# Fitting a nanobody to a bacterial HD/PDEase domain

An aspartate in a surface loop was the landmark of this site, lying near helices that mixed glutamates with greasy methionines and leucines. The target was a bacterial HD/PDEase domain-containing protein, possibly just one domain of it, and the binder was a nanobody. Every structure and binding outcome here came from computation, and none was measured.

Target sequence: MSELTKLAKALDFCVQAHRGQFRDGEAAVPYACHPVEVMLTLRHQAGVTDEEHLCAALLHDTVEDTEVTLLDIRKEFGERVAEIVGEVTRDEPERPEGMDKHEHWMMKTGLFLEEIRGMSWEARMIKLSDRLSNIRESEMTRSGYKLERYRMQTVWILQEIPGETHPGLWDAIAAVIGQDAASVALAPRYPES

Starting nanobody: QVQLVESGGGLVQAGGSLRLSCAASGFTSRIKMSAWYRQAPGKEREWVAAITSELGIARYADSVKGRFTISRDNAKNTVYLQMNSLKPEDTAVYYCNVYAKARGGGSENYWGQGTQVTVSA

In silico complex, binder last:
Amino acid sequence: MSELTKLAKALDFCVQAHRGQFRDGEAAVPYACHPVEVMLTLRHQAGVTDEEHLCAALLHDTVEDTEVTLLDIRKEFGERVAEIVGEVTRDEPERPEGMDKHEHWMMKTGLFLEEIRGMSWEARMIKLSDRLSNIRESEMTRSGYKLERYRMQTVWILQEIPGETHPGLWDAIAAVIGQDAASVALAPRYPES
Amino acid sequence: QVQLVESGGGLVQAGGSLRLSCAASGFTSRIKMSAWYRQAPGKEREWVAAITSELGIARYADSVKGRFTISRDNAKNTVYLQMNSLKPEDTAVYYCNVYAKARGGGSENYWGQGTQVTVSA
Repeated sequence: MSELTKLAKALDFCVQAHRGQFRDGEAAVPYACHPVEVMLTLRHQAGVTDEEHLCAALLHDTVEDTEVTLLDIRKEFGERVAEIVGEVTRDEPERPEGMDKHEHWMMKTGLFLEEIRGMSWEARMIKLSDRLSNIRESEMTRSGYKLERYRMQTVWILQEIPGETHPGLWDAIAAVIGQDAASVALAPRYPES
Repeated sequence: QVQLVESGGGLVQAGGSLRLSCAASGFTSRIKMSAWYRQAPGKEREWVAAITSELGIARYADSVKGRFTISRDNAKNTVYLQMNSLKPEDTAVYYCNVYAKARGGGSENYWGQGTQVTVSA
């Protein structure tokens, strides 16, 4: 018999999966603070009460950043949680020998934008919450070219995820980078071909 | 099963052109990206060009920018490399690479057998 709710199980799983990982710029802050922040944003800022959606938010980096597999997620949390986690897990090819770092970053960004086009509403909500957390951190911890690239990628994401997905989260992300719906619409789009 | 078949290689004089094709078959999963690599005698294999499947985002190694064009036909699962203004240093075996979802999750790289391109002075 389970003594924990599905959400409480997901929190424990998240903390164990990210054990020994830390956020950039603060060696003492456990990485698991990030997926907890993403889940809380979804719950309290976006008003999501769907337990499986919130579980997926807690677990959204486990497959991407740890040894956890989608099969592990499916076994512990069921098919729907595994499907949402699968949608939000970026599939990033390693940089081939001889490929310029900038070209690799552009290619990965293109794949990411293509993945966003295929995402469900649940996956897009997690991506907006995740980007809000990461863009706030990046504004405080990054500078120069790395920050400008991250801001530009954020604009491209806002061009791919309609504001109607969740206007509150969408507007919040735009505001962090000094943008709004009008300026995002006019900004250069991700260069194709 | 999964098969990548390159064609279009051959011998050409410097300044000439060739068009390579790579036909992909047997894939049951979505192809995410296709690429061309090359390996000259005695050298490590190097990346030449890559293209994404949905948006057609193309990227090139510096050594081939402006001379080579990668393209794809999604209906035929075929990727092309148009090589113009060929130089002797482009002489290599050219390999097709496909990045696609594997059955067990995640993605894997798949490779063709290669096609020889020889550019004479």

Residues are numbered sequentially along each chain, not by an antibody scheme. The landmark aspartate, the target's D91, was initially met by the binder's K32 from CDR1 and Y99 and S107 from CDR3, two of the three binding loops. CDR2 lay along the target helix running from E103 to R117. A script chose the substitutions, and each variant was built from and compared with the best design so far.

## Round 1: position 51

Changing I to Y at position 51, in CDR2, made predicted affinity fall. The isoleucine had only grazed the target's M107, and with tyrosine the complex could not be modelled reliably. The larger ring may have disturbed the loop's own packing, but no contacts were available to check this. The starting design was retained.

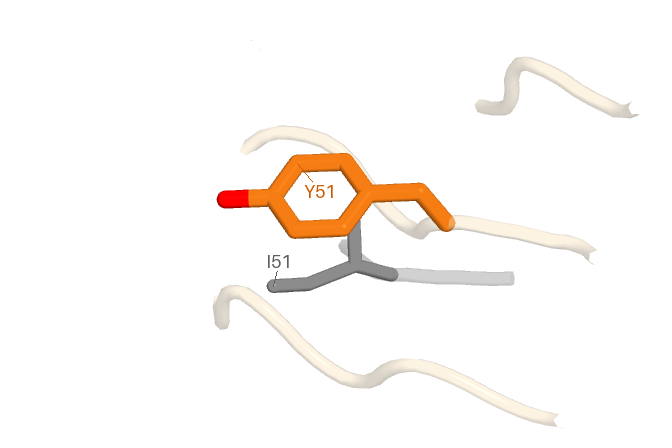
I to Y at position 51, with the old side chain gray and the new one orange; target residues, blue in these close-ups, are too distant to appear here. The close-ups each come from a single predicted structure, whose polar contacts are dashed; a bond that most other predictions lack is treated as absent in the text.

## Round 2: position 103

With R to P at position 103, in CDR3, computed binding stayed about level. Neither residue held a consistent contact with the target. Elsewhere, the binder's R59 stopped resting against the target's E103, at no evident cost. The proline was not kept.

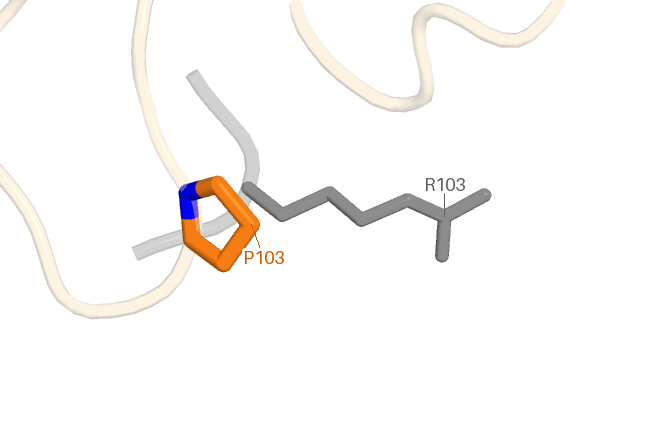
R to P at position 103, with no target residue near enough to draw.

## Round 3: position 55

After L to Q at position 55, in CDR2, predicted affinity rose. Leucine had lain against the target's E114 and R117, with its backbone hydrogen-bonded to E114. Glutamine touched the target's L111 instead, and the whole nanobody settled into a different position.

The binder's M33 now reached the target's P96, while framework residue Y37 traded P96 for the target's E97, bonding to its backbone. The binder's E44 moved away from E97, easing a likely repulsion, although its K32 lost a salt bridge to the target's E115. The gain may have owed more to this rearrangement than to the glutamine's own contact. Q55 was carried forward.

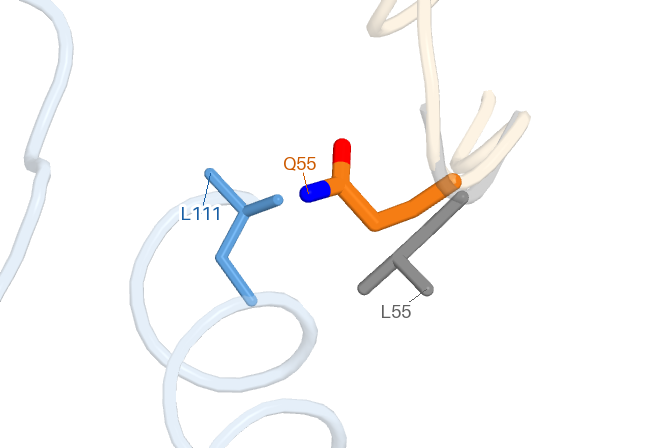
L to Q at position 55 beside target L111, with the old binder laid onto the new pose.

## Round 4: position 52

Computed binding went down with T to L at position 52, also in CDR2. Threonine had nestled against the target's M107 and L111, whereas the leucine variant gave no trustworthy binding arrangement. Leucine might seem suited to such greasy neighbours, but it is bulkier and may not have fitted. Threonine stayed.

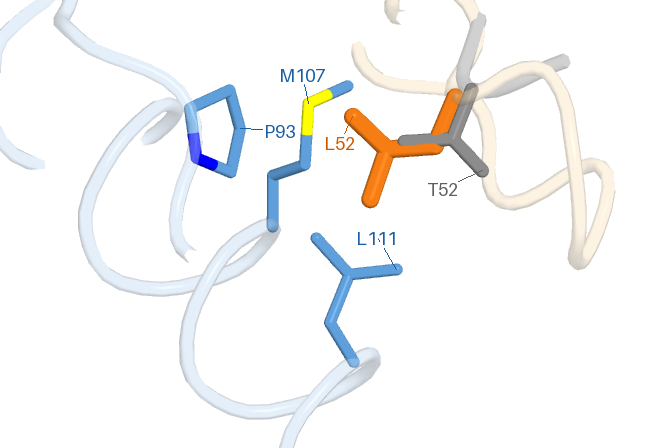
T to L at position 52 with target P93, M107 and L111, the variant laid onto the earlier design's pose.

## Round 5: positions 32 and 106

Two substitutions came together, K to R at position 32 in CDR1 and G to K at position 106 in CDR3, and predicted affinity rose sharply. K32 had formed a salt bridge with the target's D91. Arginine bridged both D91 and E115 and leaned against L111 and E115, plausibly because its broad charged tip can serve more than one carboxylate. The binder's K106 brushed the target's V63 and D91, where glycine had made no lasting contact.

The nanobody moved again: its W47 met the target's P96 and its E54 came against the target's E114, despite their shared charge, while the contacts M33 and Y37 had gained in round 3 disappeared. Neither substitution could be credited alone, and both were carried forward.

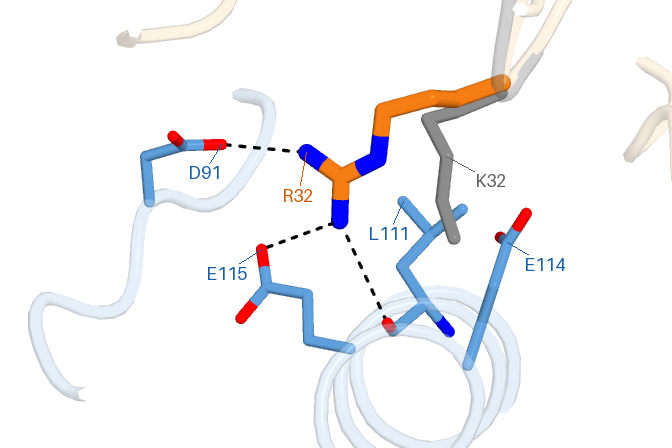
K to R at position 32 with target D91, L111, E114 and E115, the old binder laid onto the new pose.

## Round 6: position 104

Predicted affinity was far lower with G to D at position 104, in CDR3. Glycine had lightly touched the target's L70, and aspartate found no regular partner. So small a contact change did not explain the drop. The loop may have needed glycine's flexibility, or a negative charge may have been unwelcome near this acidic surface. Glycine remained.

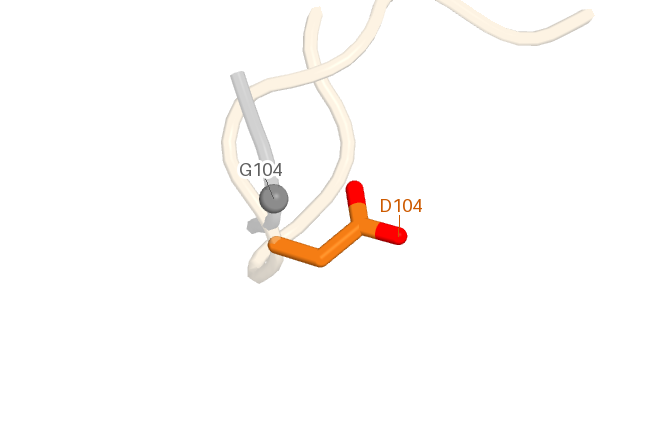
G to D at position 104, with no target residue within drawing range.

## Round 7: position 32

Substituting R to S at position 32 sent computed binding steeply down. Serine hydrogen-bonded to the target's D91, but gave up arginine's salt bridges to D91 and E115 and its packing against L111 and E115. The binder's S107 also lost its backbone bond to D91, and new CDR2 contacts with the target's E114 and R117 did not compensate. Since K106 was still present, R32 evidently mattered in its own right, probably for its charge and reach. It stayed.

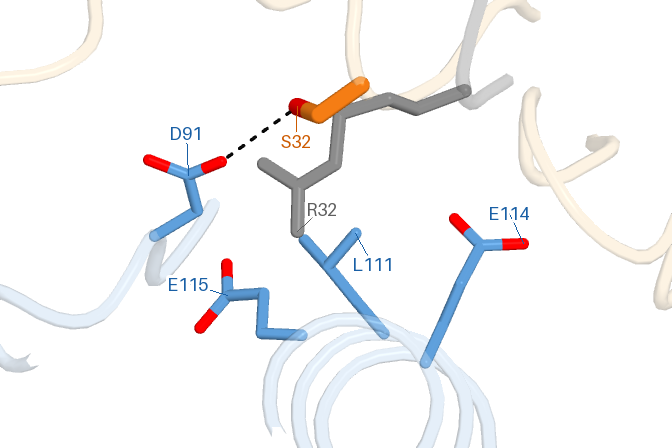
R to S at position 32 with target D91, L111, E114 and E115.

## Round 8: position 57

The substitution I to F at position 57, in CDR2, left predicted affinity essentially unchanged. Isoleucine had rested on the target's Y190, while phenylalanine lay against M106 and M107 instead. One hydrophobic contact seemed to have been traded for another of similar worth, and isoleucine was retained.

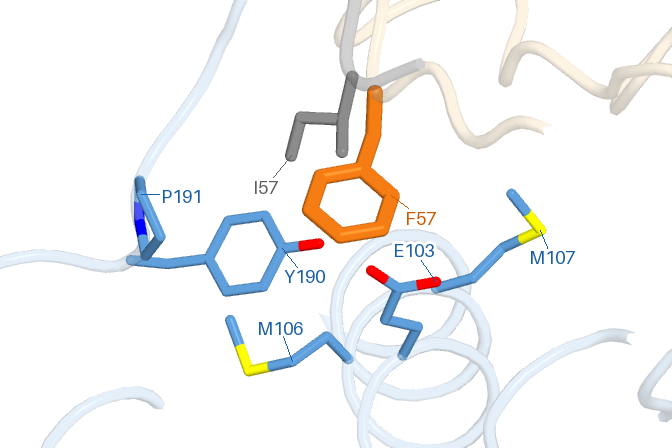
I to F at position 57 with target E103, M106, M107, Y190 and P191.

## Round 9: position 55

With Q to F at position 55, computed binding went up. Glutamine, by now, lay against only the target's Y190. Phenylalanine kept that contact and spread across G110, L113, E114 and R117 on the helix, while its backbone hydrogen-bonded to E114. A glycine leaves room on a helix surface, and a flat ring probably filled that room well. Greasiness alone was an unlikely explanation, since glutamine had earlier outdone leucine. F55 joined the best design so far.

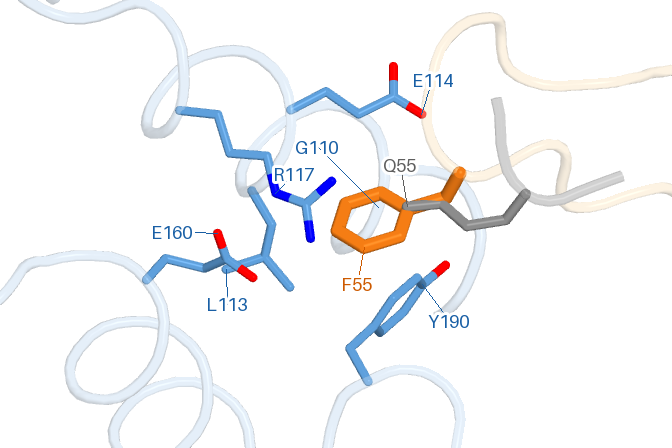
Q to F at position 55 with target G110, L113, E114, R117, E160 and Y190.

## Round 10: position 107

Predicted affinity fell a long way after S to F at position 107, in CDR3. Serine had bonded to the target's D91 through both backbone and hydroxyl. Phenylalanine kept the backbone bond but could only press its ring against the aspartate. The binder's R32 lost its salt bridge and hydrogen bond with D91, and its F55 lost the target's G110. Although the binder's Y99 gained a bond to the D91 backbone, a bulky nonpolar group apparently suited this charged cluster poorly. Serine stayed.

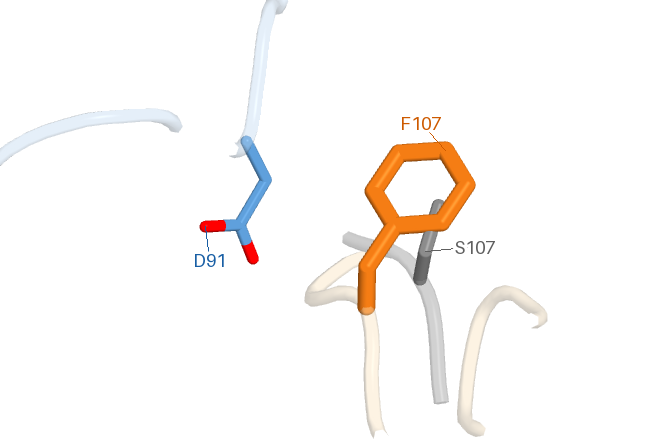
S to F at position 107 beside target D91.

## Round 11: position 59

Computed binding went up when CDR2 received R to Y at position 59. Arginine had lain against the target's E103 and M107, no longer forming the salt bridge to E103 seen at the start. Tyrosine kept both neighbours, added M99 and hydrogen-bonded to the backbone of M107, while the binder's A50 lost touch with M107. Methionines often pack well with aromatic rings, which may explain the gain. Y59 was carried forward.

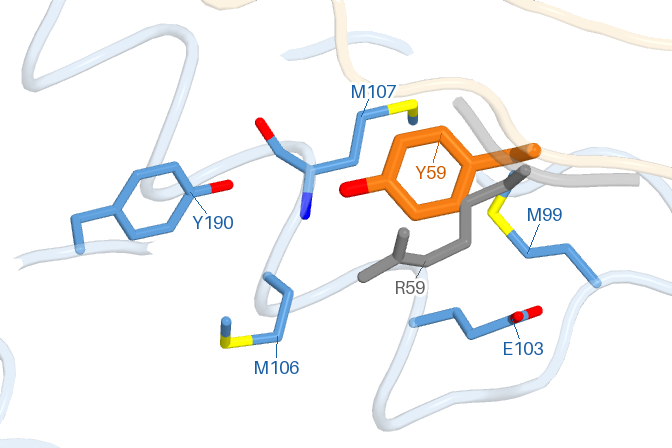
R to Y at position 59 with target M99, E103, M106, M107 and Y190.

## Round 12: position 30

Predicted affinity hardly moved with R to S at position 30, in CDR1. Arginine had only skimmed the target's E114, and serine made no persistent contact. A positive charge merely near an acidic residue seemed to contribute little. The substitution was not adopted.

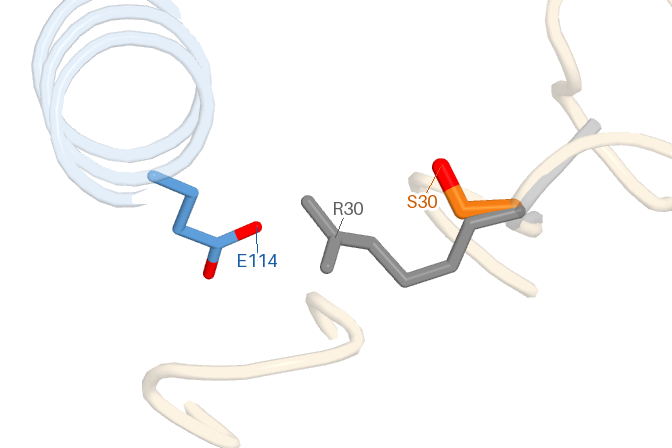
R to S at position 30 near target E114.

## Round 13: position 55

For F to H at position 55, predicted affinity was lower. Histidine still touched the target's G110, E114, Y190 and E192 and added hydrogen bonds to E114, R117 and S193, but it no longer packed against L113 or R117. Farther away, the binder's T52, K101 and G104 lost their contacts with the target's L111, T89 and L70, respectively. Hydrogen bonds at an exposed edge compete with water, and these apparently did not repay the losses. F55 remained.

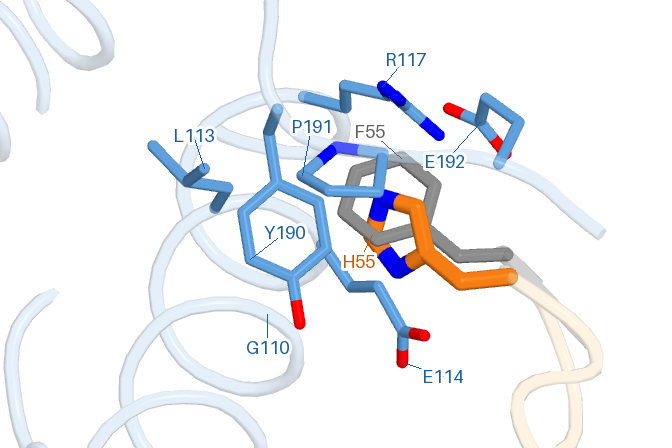
F to H at position 55 with target G110, L113, E114, R117, Y190, P191 and E192.

## Round 14: position 99

Making the substitution Y to Q at position 99, in CDR3, drove computed binding far down. Tyrosine had hydrogen-bonded to the target's D91 and the backbone of E92 while lying on E92 and P93. Glutamine kept only a faint touch on P93. The binder's R32 also lost its salt bridge to D91, S107 its side-chain bond to D91, and K106 its bond to the target's E64 backbone. New CDR2 bonds to the target's S193 did not make up for this. The ring and hydroxyl together probably organized the region, and Y99 stayed.

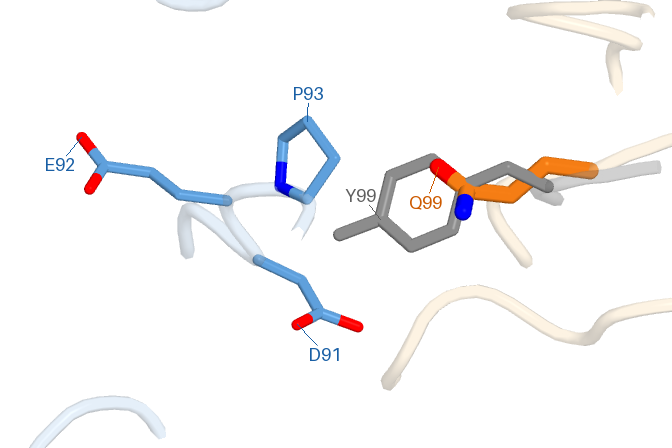
Y to Q at position 99 with target D91, E92 and P93.

## Round 15: position 59

Computed binding held about steady after Y to W at position 59. Tryptophan still covered the target's M99 and M107, but lacked tyrosine's contact with E103 and its bond to the M107 backbone. Elsewhere, the binder's K65 formed a salt bridge with the target's E103, M33 reached the target's L111, and F55 slipped off the target's G110. Aromatic contact with the methionines may thus have mattered more than the hydrogen bond. Tyrosine was retained.

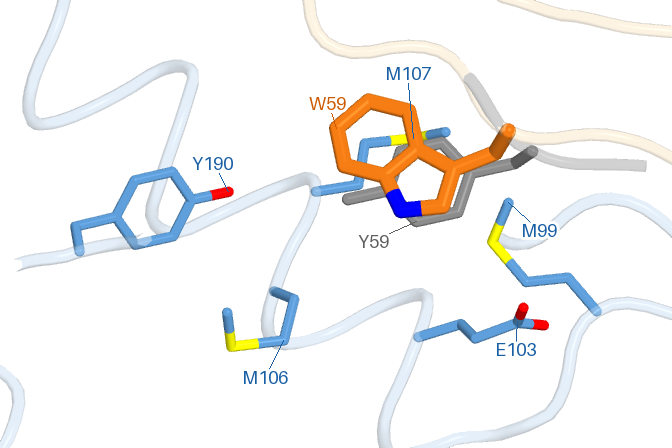
Y to W at position 59 with target M99, E103, M106, M107 and Y190.

## Round 16: positions 59 and 103

When Y to E at position 59 was paired with R to K at position 103, predicted affinity fell. Glutamate lost the target's M99 and the bond to the M107 backbone, and it placed a negative charge beside the target's E103, although the binder's K65 gained a salt bridge there. In CDR3, arginine had grazed the target's L70 and L71, and lysine grazed only L70. The glutamate was the likelier cause, but it was not tested alone. Neither substitution was kept.

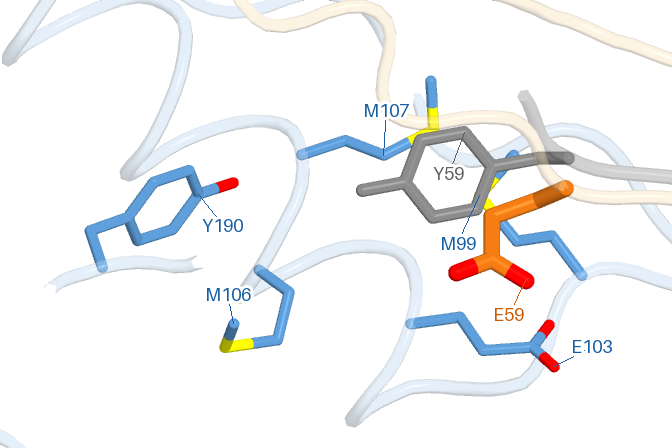
Y to E at position 59 with target M99, E103, M106, M107 and Y190.

## Round 17: position 103

Predicted affinity was much the same with R to Q at position 103. Both side chains made only glancing contact with the target's L70 and L71. Together with the proline in round 2, this suggested that the binder's charge here was dispensable. Arginine stayed.

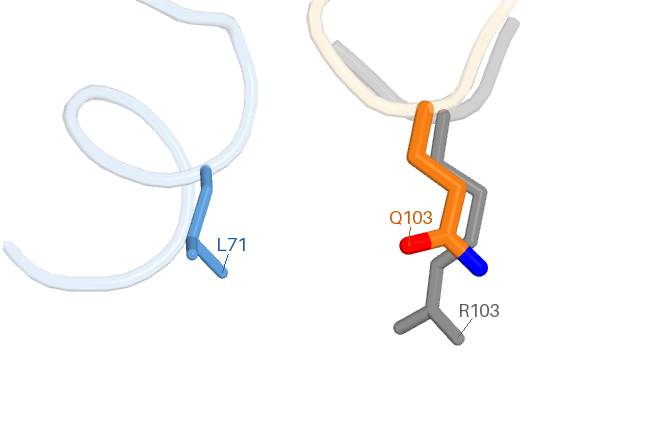
R to Q at position 103 near target L71.

## Round 18: position 106

With K to H at position 106, computed binding showed no clear change. Lysine had lain against the target's V63 and E64 and bonded to the backbone of each. Histidine lost the E64 bond but touched and hydrogen-bonded to the target's D91. Meanwhile, the binder's R32 lost its salt bridge to D91, and Y99 and S107 lost side-chain bonds to it. Histidine may have partly replaced them, a caution against blaming earlier drops on any single lost bond. Lysine was retained.

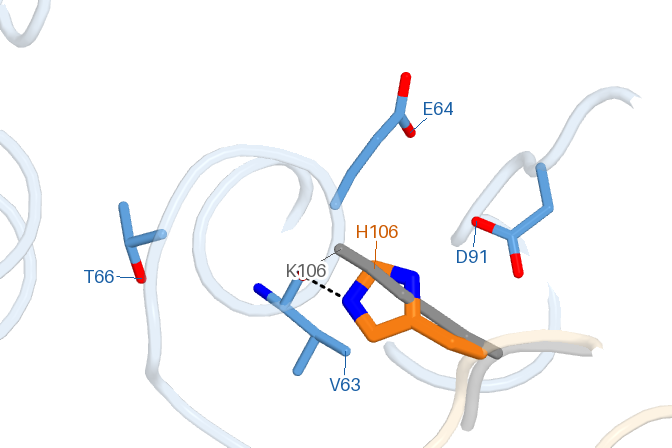
K to H at position 106 with target V63, E64, T66 and D91.

## The final design

The best design overall was the one from round 11. It differed from the start by K to R at position 32, L to F at position 55, R to Y at position 59 and G to K at position 106. Its predicted affinity was far higher than the starting nanobody's, and its interface was modelled with confidence.

Final nanobody: QVQLVESGGGLVQAGGSLRLSCAASGFTSRIRMSAWYRQAPGKEREWVAAITSEFGIAYYADSVKGRFTISRDNAKNTVYLQMNSLKPEDTAVYYCNVYAKARGGKSENYWGQGTQVTVSA

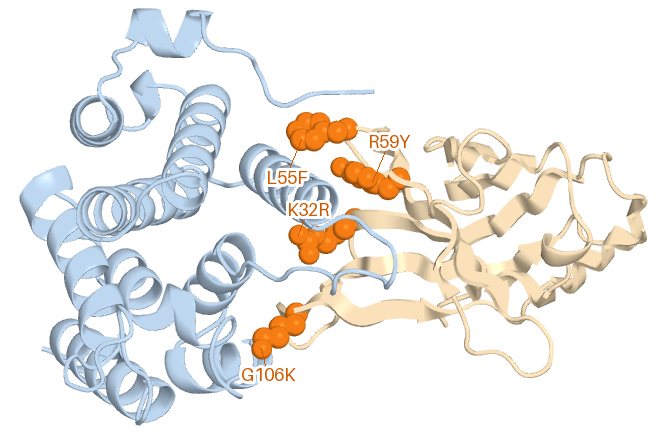
The whole final complex, with the target pale blue, the binder pale orange and the side chains that differ from the start as orange spheres.

## What this target wants from a binder

Around the target's D91, the predictions favored a charged and polar cluster from the binder: a long, positive arginine at position 32 reaching both D91 and E115, a tyrosine at 99 lying along the loop, and a small serine at 107. Lysine and histidine served about equally at 106.

Along the target's helix, they favored aromatic rings: phenylalanine at binder position 55, between the G110 to R117 stretch and Y190, and tyrosine or tryptophan at 59, against M99 and M107. Binder positions 30, 57 and 103 tolerated the substitutions tried there singly.

The predictions argued against extra bulk at binder positions 51, 52 and 107, shortening 32, removing the ring at 99, and putting histidine in place of phenylalanine at 55. They also disfavored an acidic side chain at 104 and, less certainly, at 59.